Scientist: The target is the fungal 60S ribosomal protein L12.

Target sequence: MPPKMDPNEIKVIHLRATGGEVGASSALAPKIGPLGLSPKKVGEDIAKATGDWKGLRVTVKLTIQNRQAAVSVVPSASSLVIKALKEPPRDRKKEKNIKHTKSVPLDEIINIARTMRFKSMAKDLKGTVKEILGTAFSTGCQVDGRSPKDVSDDIESGEIEIPEE

Starting binder: DLQEMYELIQYLPLEIEEAIEMFFQAVEDGHEDIAEWDRNKIFRLIAFLRRHIRRYRRALRRYLRYRFRHHHH

This is the structural model for those sequences.
Amino acid sequence: MPPKMDPNEIKVIHLRATGGEVGASSALAPKIGPLGLSPKKVGEDIAKATGDWKGLRVTVKLTIQNRQAAVSVVPSASSLVIKALKEPPRDRKKEKNIKHTKSVPLDEIINIARTMRFKSMAKDLKGTVKEILGTAFSTGCQVDGRSPKDVSDDIESGEIEIPEE
Amino acid sequence: DLQEMYELIQYLPLEIEEAIEMFFQAVEDGHEDIAEWDRNKIFRLIAFLRRHIRRYRRALRRYLRYRFRHHHH
């Protein structure tokens, strides 16, 4: 007997992708082929949906229903930090010689921390900011032109104050 | 709330996968300090996920026991 299928059943698949690029279908085909979806078409949909993230590694959510897939980007701390590097501060044209040093303003780190509070291991915003600074360290970027570790130390010592929220 | 716990459990594996990707990138780039940080982050995330799965299972069992006790007639 064939398996029964709820025609309104929603399936969610997550995968890592490079924004704006049609990725290799070899990892995609086994996941979506049995669901009746074209790996080529879905791959093109992913590239289109991740255009704002061109060249960045992001997590993509495929929401599959009725043999159709809706594509969305799942926010993560690292993707938000990296996106902030690609979108410099509003006064960016006034800065010169930022050839090899990529930096995120601390205010943007705090905003990312607010966005990511829902998954945070920390009890308060200060702790979540330190988590985001750890992520910034992993990406290899600076914060306010300094090492994220040095900024985190200043927050712990109280030299830099973080809003309670 | 059981729904919020479930959603976090669904989210954390995605963050672990991303941390693994960043770890291997740091190794490939020769950034030993970043690679060590990423490795430790992976372990912290796994431990965090395991704790939340246990909390979720306990909360679910409590909810089901409460519901059966108060669901009469």

Colleague: Every structure and every effect on binding discussed here is predicted by computation rather than measured.

Scientist: What does Y11L+H70L do to the binder?

Colleague: Binder Tyr11 rests against target Phe118 and Lys119, while His70 has no lasting contact. The pair is predicted to be harmless, and the parent sequence stays. Leu11 touches target His14 instead, which may compensate, though binder Lys41 loses its hydrogen bond to target Thr135.

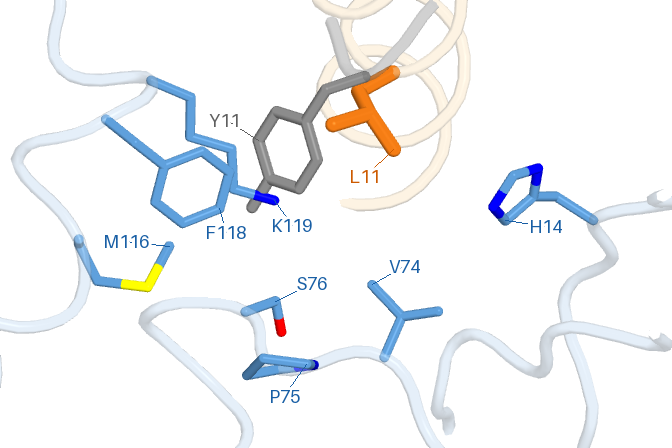
Y11L near target His14, Phe118 and Lys119, with the old side chain gray, the new one orange and target residues blue. These views use one predicted model apiece and draw its polar contacts as dashes; some don't hold up in repeat predictions, and the text doesn't count them.

Scientist: And E15D+E18L?

Colleague: Binder Glu15 forms a salt bridge with target Lys119. Glu18 forms one with target Arg16 and hydrogen bonds to Ser76 and Ser78. This candidate is predicted to impair binding severely, with no reliable placement on the target. Leucine can supply neither charge nor side-chain hydrogen bonds, a likely cause, although the shorter Asp15 may contribute.

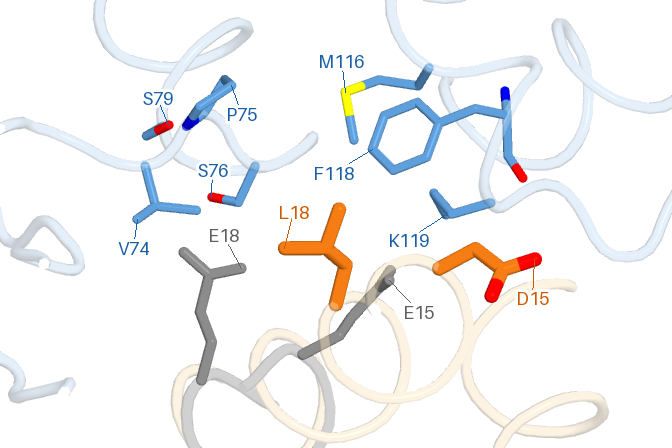
E15D+E18L overlaid on the parent's pose, near target Ser76 and Lys119.

Scientist: What about E15A+F48Y, which removes the charge facing target Lys119?

Colleague: It also alters binder Phe48, which lies against target Met121. Binding is predicted to be essentially unchanged, so neither edit is kept. Ala15 makes no stable contact and Tyr48 still meets Met121. The Lys119 salt bridge seems dispensable, which points toward Glu18 as the costly loss in the previous candidate.

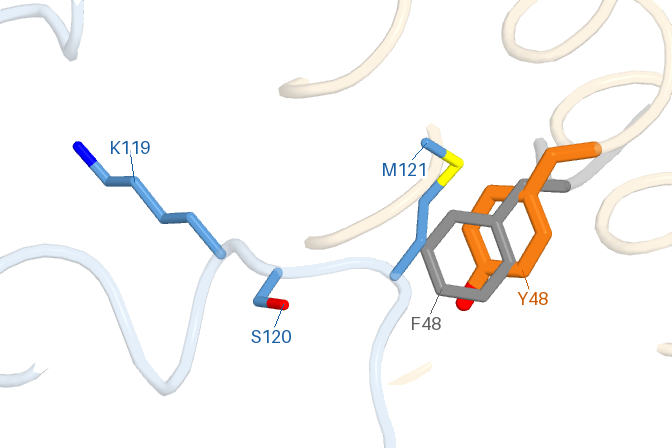
F48Y beside target Lys119, Ser120 and Met121.

Scientist: How does A19S+M22F fare?

Colleague: Binder Ala19 has no regular partner, and Met22 nestles against target Ser78, Ser138 and Thr139. The edits are predicted to be harmless, without displacing the parent sequence. Phe22 covers the same residues, suggesting that these small side chains leave room for a ring. Ser19 stays out of contact.

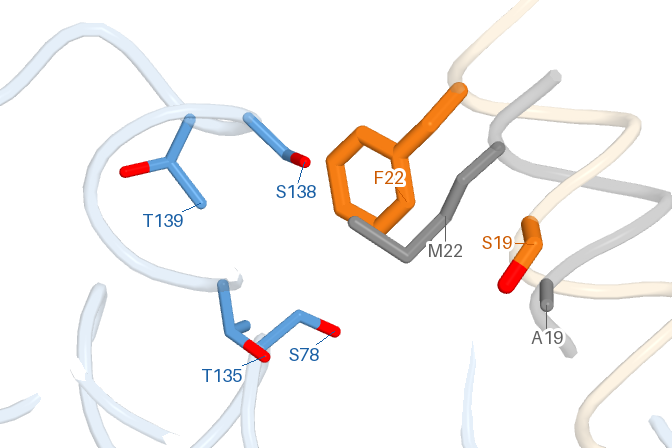
A19S+M22F with target Ser78, Ser138 and Thr139.

Scientist: E21A+D38N takes away two negative charges. What are they doing?

Colleague: Binder Glu21 forms salt bridges with target Arg16 and Arg57, and Asp38 hydrogen bonds to target Ser138. The combination is predicted to be harmful. Asn38 keeps its bond, but Ala21 loses the arginines, the binder shifts, and its Glu18 no longer bonds to target Ser76. The lost charge pairing may matter, but neither edit is isolated.

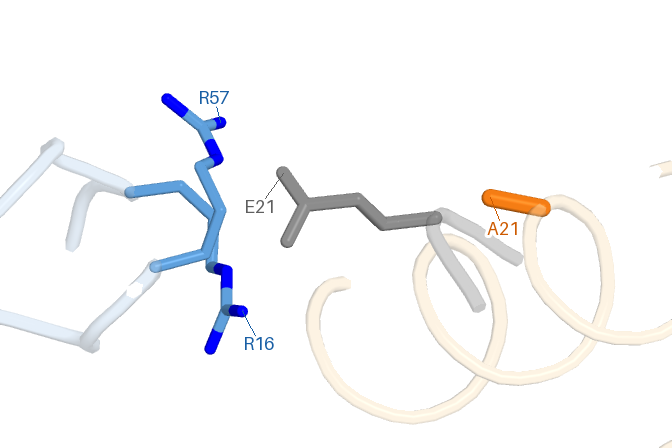
E21A with target Arg16 and Arg57.

Scientist: What happens with L8M+Y11W?

Colleague: Binder Leu8 and Tyr11 both lean on target Lys119, and Tyr11 also on Phe118. The predicted effect is neutral, and the parent sequence stands. Met8 only grazes target Met121, while Trp11 keeps the tyrosine's partners and adds His14. The broader ring may offset what position 8 gives up.

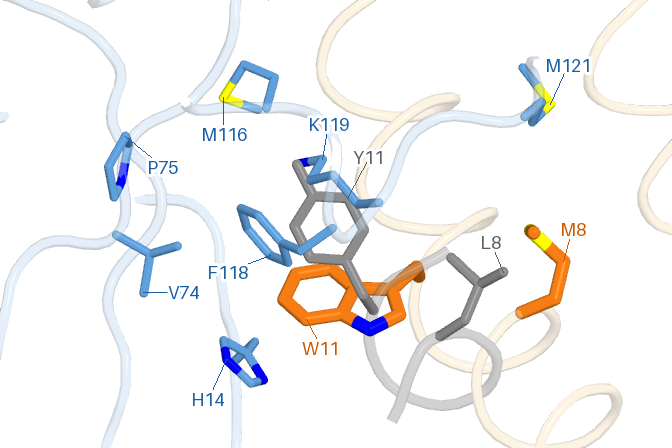
L8M+Y11W among target His14, Phe118, Lys119 and Met121.

Scientist: Next is E7Q+E15A+W37F+Y63W. Which of those residues touch the target?

Colleague: Binder Glu15 pairs with target Lys119. Trp37 lies over target Gly134 and Phe137 and hydrogen bonds to the Gly134 backbone. Glu7 and Tyr63 have no persistent contacts. Together the edits are predicted to improve binding, and this becomes the parent sequence.

Phe37 gives up the hydrogen bond but still covers both residues and reaches target Lys149, while the other three new residues have no steady partners. Elsewhere, binder Leu12 meets target Met121, and Glu18 bonds to the Ser78 backbone. Glycine leaves a helix surface exposed, and the smaller ring may sit better there, but no single edit can take the credit.

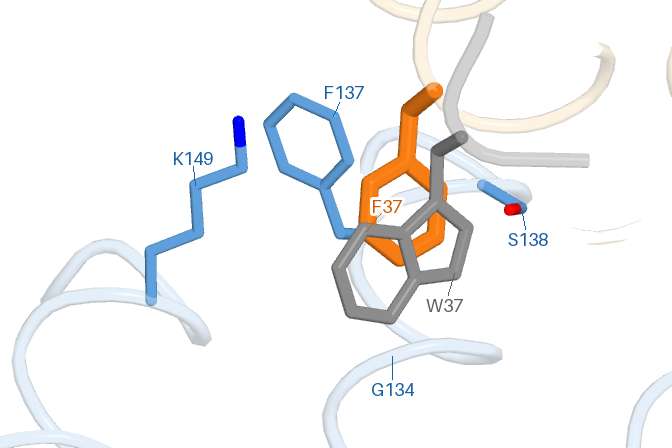
W37F beside target Gly134, Phe137 and Lys149.

Scientist: From that parent, what does L8M+F37R do?

Colleague: Binder Leu8 now just brushes target Lys119 and Ser120, while Phe37 covers Gly134 and Phe137. The candidate is predicted to be very harmful, and no dependable bound structure emerges. L8M is tolerated earlier, so arginine is the likelier cause: it brings positive charge to a largely nonpolar patch near target Lys149.

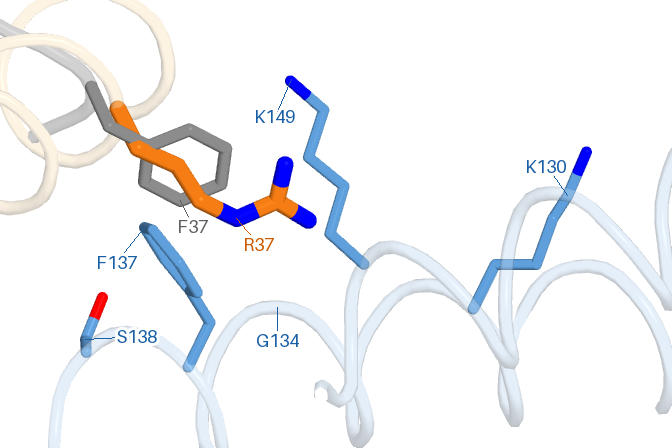
F37R near target Gly134, Phe137 and Lys149.

Scientist: And E21F+L45M?

Colleague: Binder Glu21 pairs with target Arg16 and Arg57, and Leu45 touches target Met121. These edits are predicted to be harmless, and are not carried forward. Met45 keeps its predecessor's contact, while Phe21 has no stable partner. The Glu21 salt bridges therefore appear not to be essential, and the contacts don't explain why phenylalanine fares better than the earlier alanine.

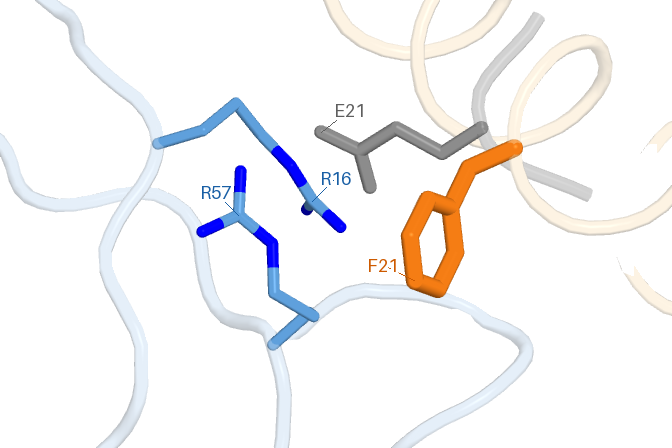
E21F with target Arg16 and Arg57.

Scientist: What about L45A+H70L?

Colleague: Binder Leu45 sits against target Met121, and His70 has no consistent partner. The pair is predicted to be helpful and becomes the parent sequence. Ala45 still touches Met121, Leu70 remains unengaged, and binder Tyr11 moves from target Phe118 to Met116. A smaller residue may let the binder settle closer around Met121. H70L also appears in a neutral candidate, which hints at L45A without isolating it.

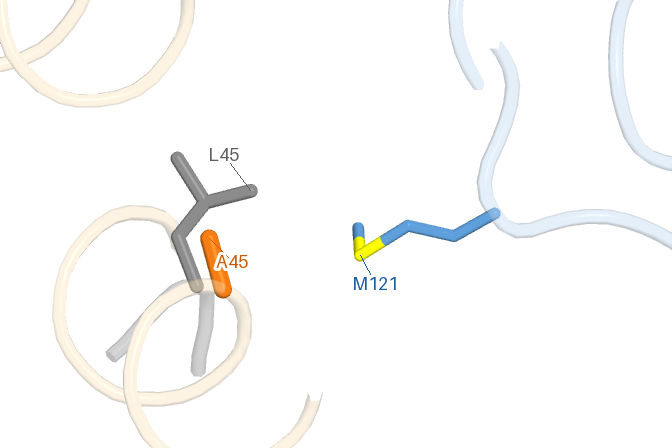
L45A next to target Met121.

Scientist: How does Y11L+D38N do on this background?

Colleague: Binder Tyr11 now lies against target Met116 and Lys119, and Asp38 bonds to target Ser138. Here the edits are predicted to impair binding greatly. Leu11 touches target His14, Phe118 and Lys119 but not Met116. Asn38 retains its bond, and binder Met22 loses target Thr139. Perhaps the tyrosine matters more now that it reaches Met116.

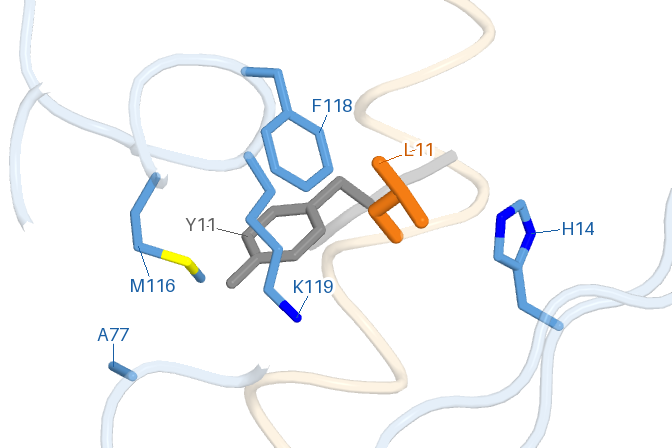
Y11L among target His14, Met116, Phe118 and Lys119.

Scientist: And M22F+D38N?

Colleague: Binder Met22 contacts target Ser78, Ser138 and Thr139, and Asp38 shares Ser138 through its hydrogen bond. This combination is predicted to improve binding, making it the new parent sequence. Phe22 and Asn38 keep the same partners, while the bond from binder Lys41 to target Thr135 disappears, so the contacts don't explain the gain. A rigid ring and a neutral amide may fit well together around Ser138, since neither edit accompanies a gain in its other pairings.

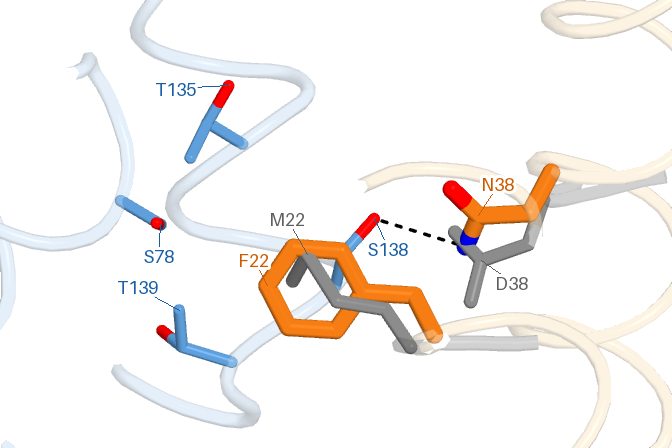
M22F+D38N around target Ser78, Ser138 and Thr139.

Scientist: What does L14F+A45Q change?

Colleague: Binder Leu14 rests on His14 and Thr59 in the target's strands, and Ala45 on target Met121. A large impairment of binding is predicted, with no trustworthy docked arrangement. Phenylalanine may crowd the strands, or polar glutamine may suit Met121 poorly. Length alone is an unlikely problem at position 45, since leucine and methionine are accommodated earlier.

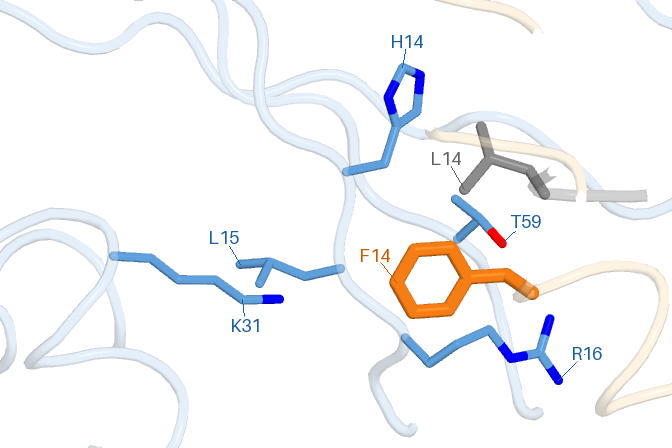
L14F by target His14, Arg16 and Thr59.

Scientist: What if two rings grow, with Y11W+F37W?

Colleague: Binder Tyr11 touches target Met116 and Lys119, and Phe37 covers target Gly134 and Phe137. The result is predicted to be strongly harmful. Trp11 trades Met116 for His14, while Trp37 adds hydrogen bonds to the Gly134 backbone and Ser138. But the binder shifts, and its Leu12 and Ala45 both leave target Met121. The larger rings may gain local contacts at the expense of the overall fit.

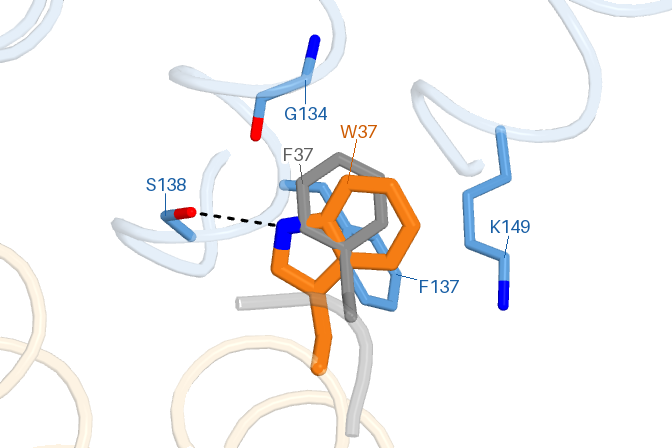
F37W with target Gly134, Phe137 and Ser138.

Scientist: And Y11K+E18Y?

Colleague: Binder Tyr11 meets target Met116 and Lys119, and Glu18 links target Arg16, Ser76 and Ser78. These edits are predicted to impair binding heavily, leaving the binder's position unresolved. Lys11 could be repelled by Lys119, and Tyr18 is bulky and cannot form the salt bridge. Both replacements of Glu18 accompany large predicted losses, though each comes with another edit.

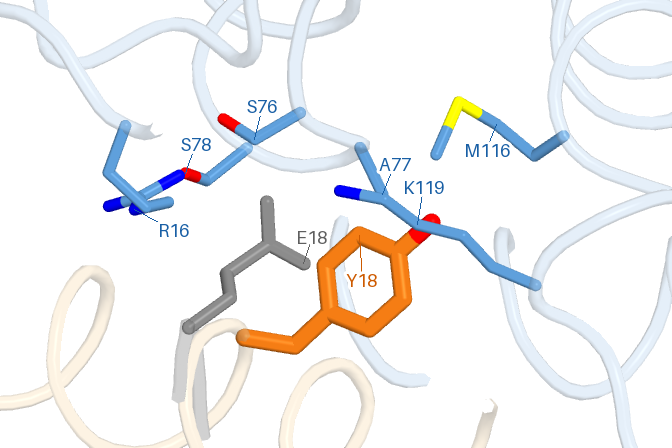
E18Y near target Arg16, Ser76 and Ser78.

Scientist: What about E21V+D33E?

Colleague: Binder Glu21 engages target Arg16 and Arg57, and Asp33 touches target Phe137. The candidate is predicted to be very harmful. Glu33 keeps Phe137, but Val21 has no stable contact, the binder moves, and its Glu17 and Glu18 lose target Arg16. Losing Glu21's charge cannot be the whole explanation, given the tolerated Phe21. Valine's poor helix-forming tendency may contribute, as may the longer Glu33.

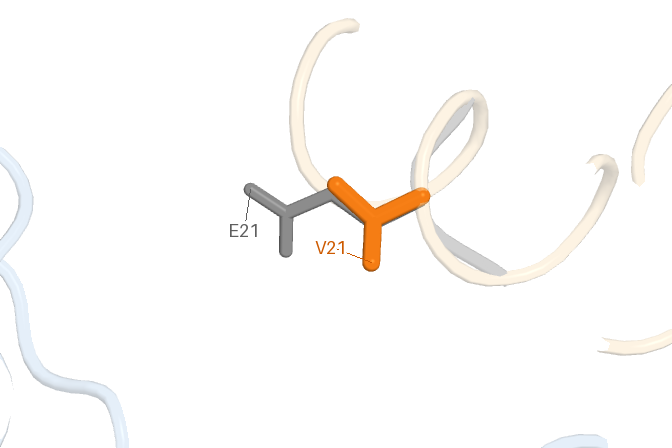
E21V, with the parent binder overlaid on the candidate's pose.

Scientist: How does L8F+F37W fare?

Colleague: Binder Leu8 lies along target Lys119, and Phe37 over target Gly134 and Phe137. This is predicted to impair binding markedly. Phe8 moves to target Met121, and Trp37 adds Ser138 and Lys149, but binder Leu12 and Ala45 again lose Met121. That pattern follows Trp37 in both recent candidates, suggesting that it seats this parent less well than phenylalanine does.

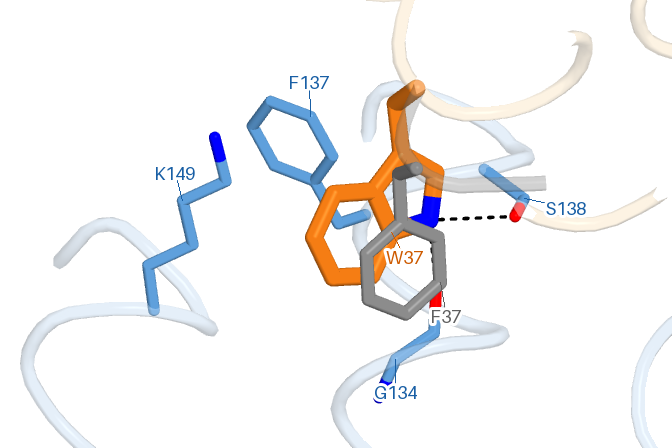
F37W beside target Phe137, Ser138 and Lys149.

Scientist: And Y11L+R69G?

Colleague: Binder Tyr11 contacts target Met116 and Lys119, while Arg69 has no enduring partner. The pair is predicted to be highly harmful. Leu11 touches only target His14, binder Leu8 loses target Lys119, and Ala45 loses Met121. Gly69 makes no contact but could weaken the binder's helix. Leu11 is tolerated in the starting binder, so any need for tyrosine seems to depend on the surrounding sequence.

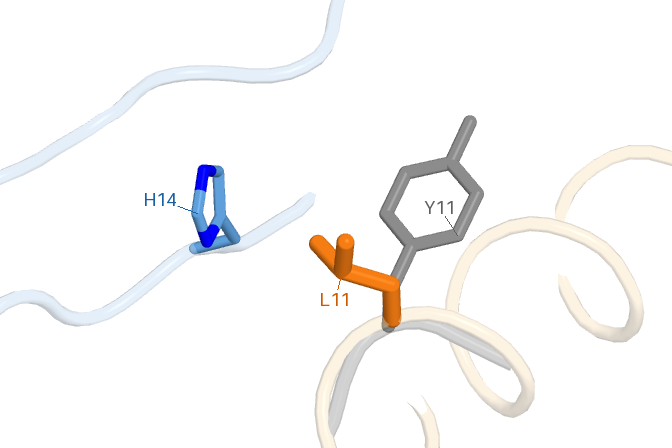
Y11L near target His14, with the parent binder overlaid on the candidate's pose.

Scientist: Which design is best overall?

Colleague: The one carrying E7Q+E15A+M22F+W37F+D38N+L45A+Y63W+H70L. It is predicted to bind far better than the starting binder, and its interface is modelled with confidence.

Final binder: DLQEMYQLIQYLPLAIEEAIEFFFQAVEDGHEDIAEFNRNKIFRAIAFLRRHIRRYRRALRRWLRYRFRLHHH

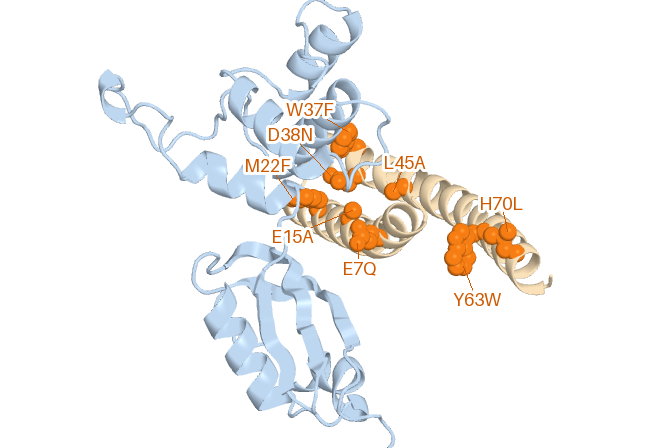
The final complex, with the target pale blue, the binder pale orange and side chains that differ from the start as orange spheres.

Scientist: So what does this target want from a binder?

Colleague: On the binder's first helix, the predictions favor Glu18, whose carboxylate ties together target Arg16, Ser76 and Ser78. Glu21 supports it at Arg16 and Arg57, although phenylalanine is tolerated there. Around them, the favored residues are Leu14 against the target's strands, Tyr11 against Met116 and Lys119, Leu8 along Lys119, and Phe22 over Ser78, Ser138 and Thr139. Position 15 needs no charge.

On the second helix, they favor Phe37 over target Gly134 and Phe137, with Asp33 and Ile34 also meeting Phe137, and Asn38 bonding to Ser138 alongside Phe22. Target Met121 takes nonpolar company from binder Leu12, Phe48 and a small Ala45.

Since the edits come in groups, the cautions are inferences. The predictions argue against replacing Glu18, putting arginine or tryptophan at 37, alanine or valine at 21, or a substitute for Tyr11 once it reaches target Met116. They also disfavor phenylalanine at 14 combined with glutamine at 45, and extra local contacts that come at the cost of the fit around target Met121.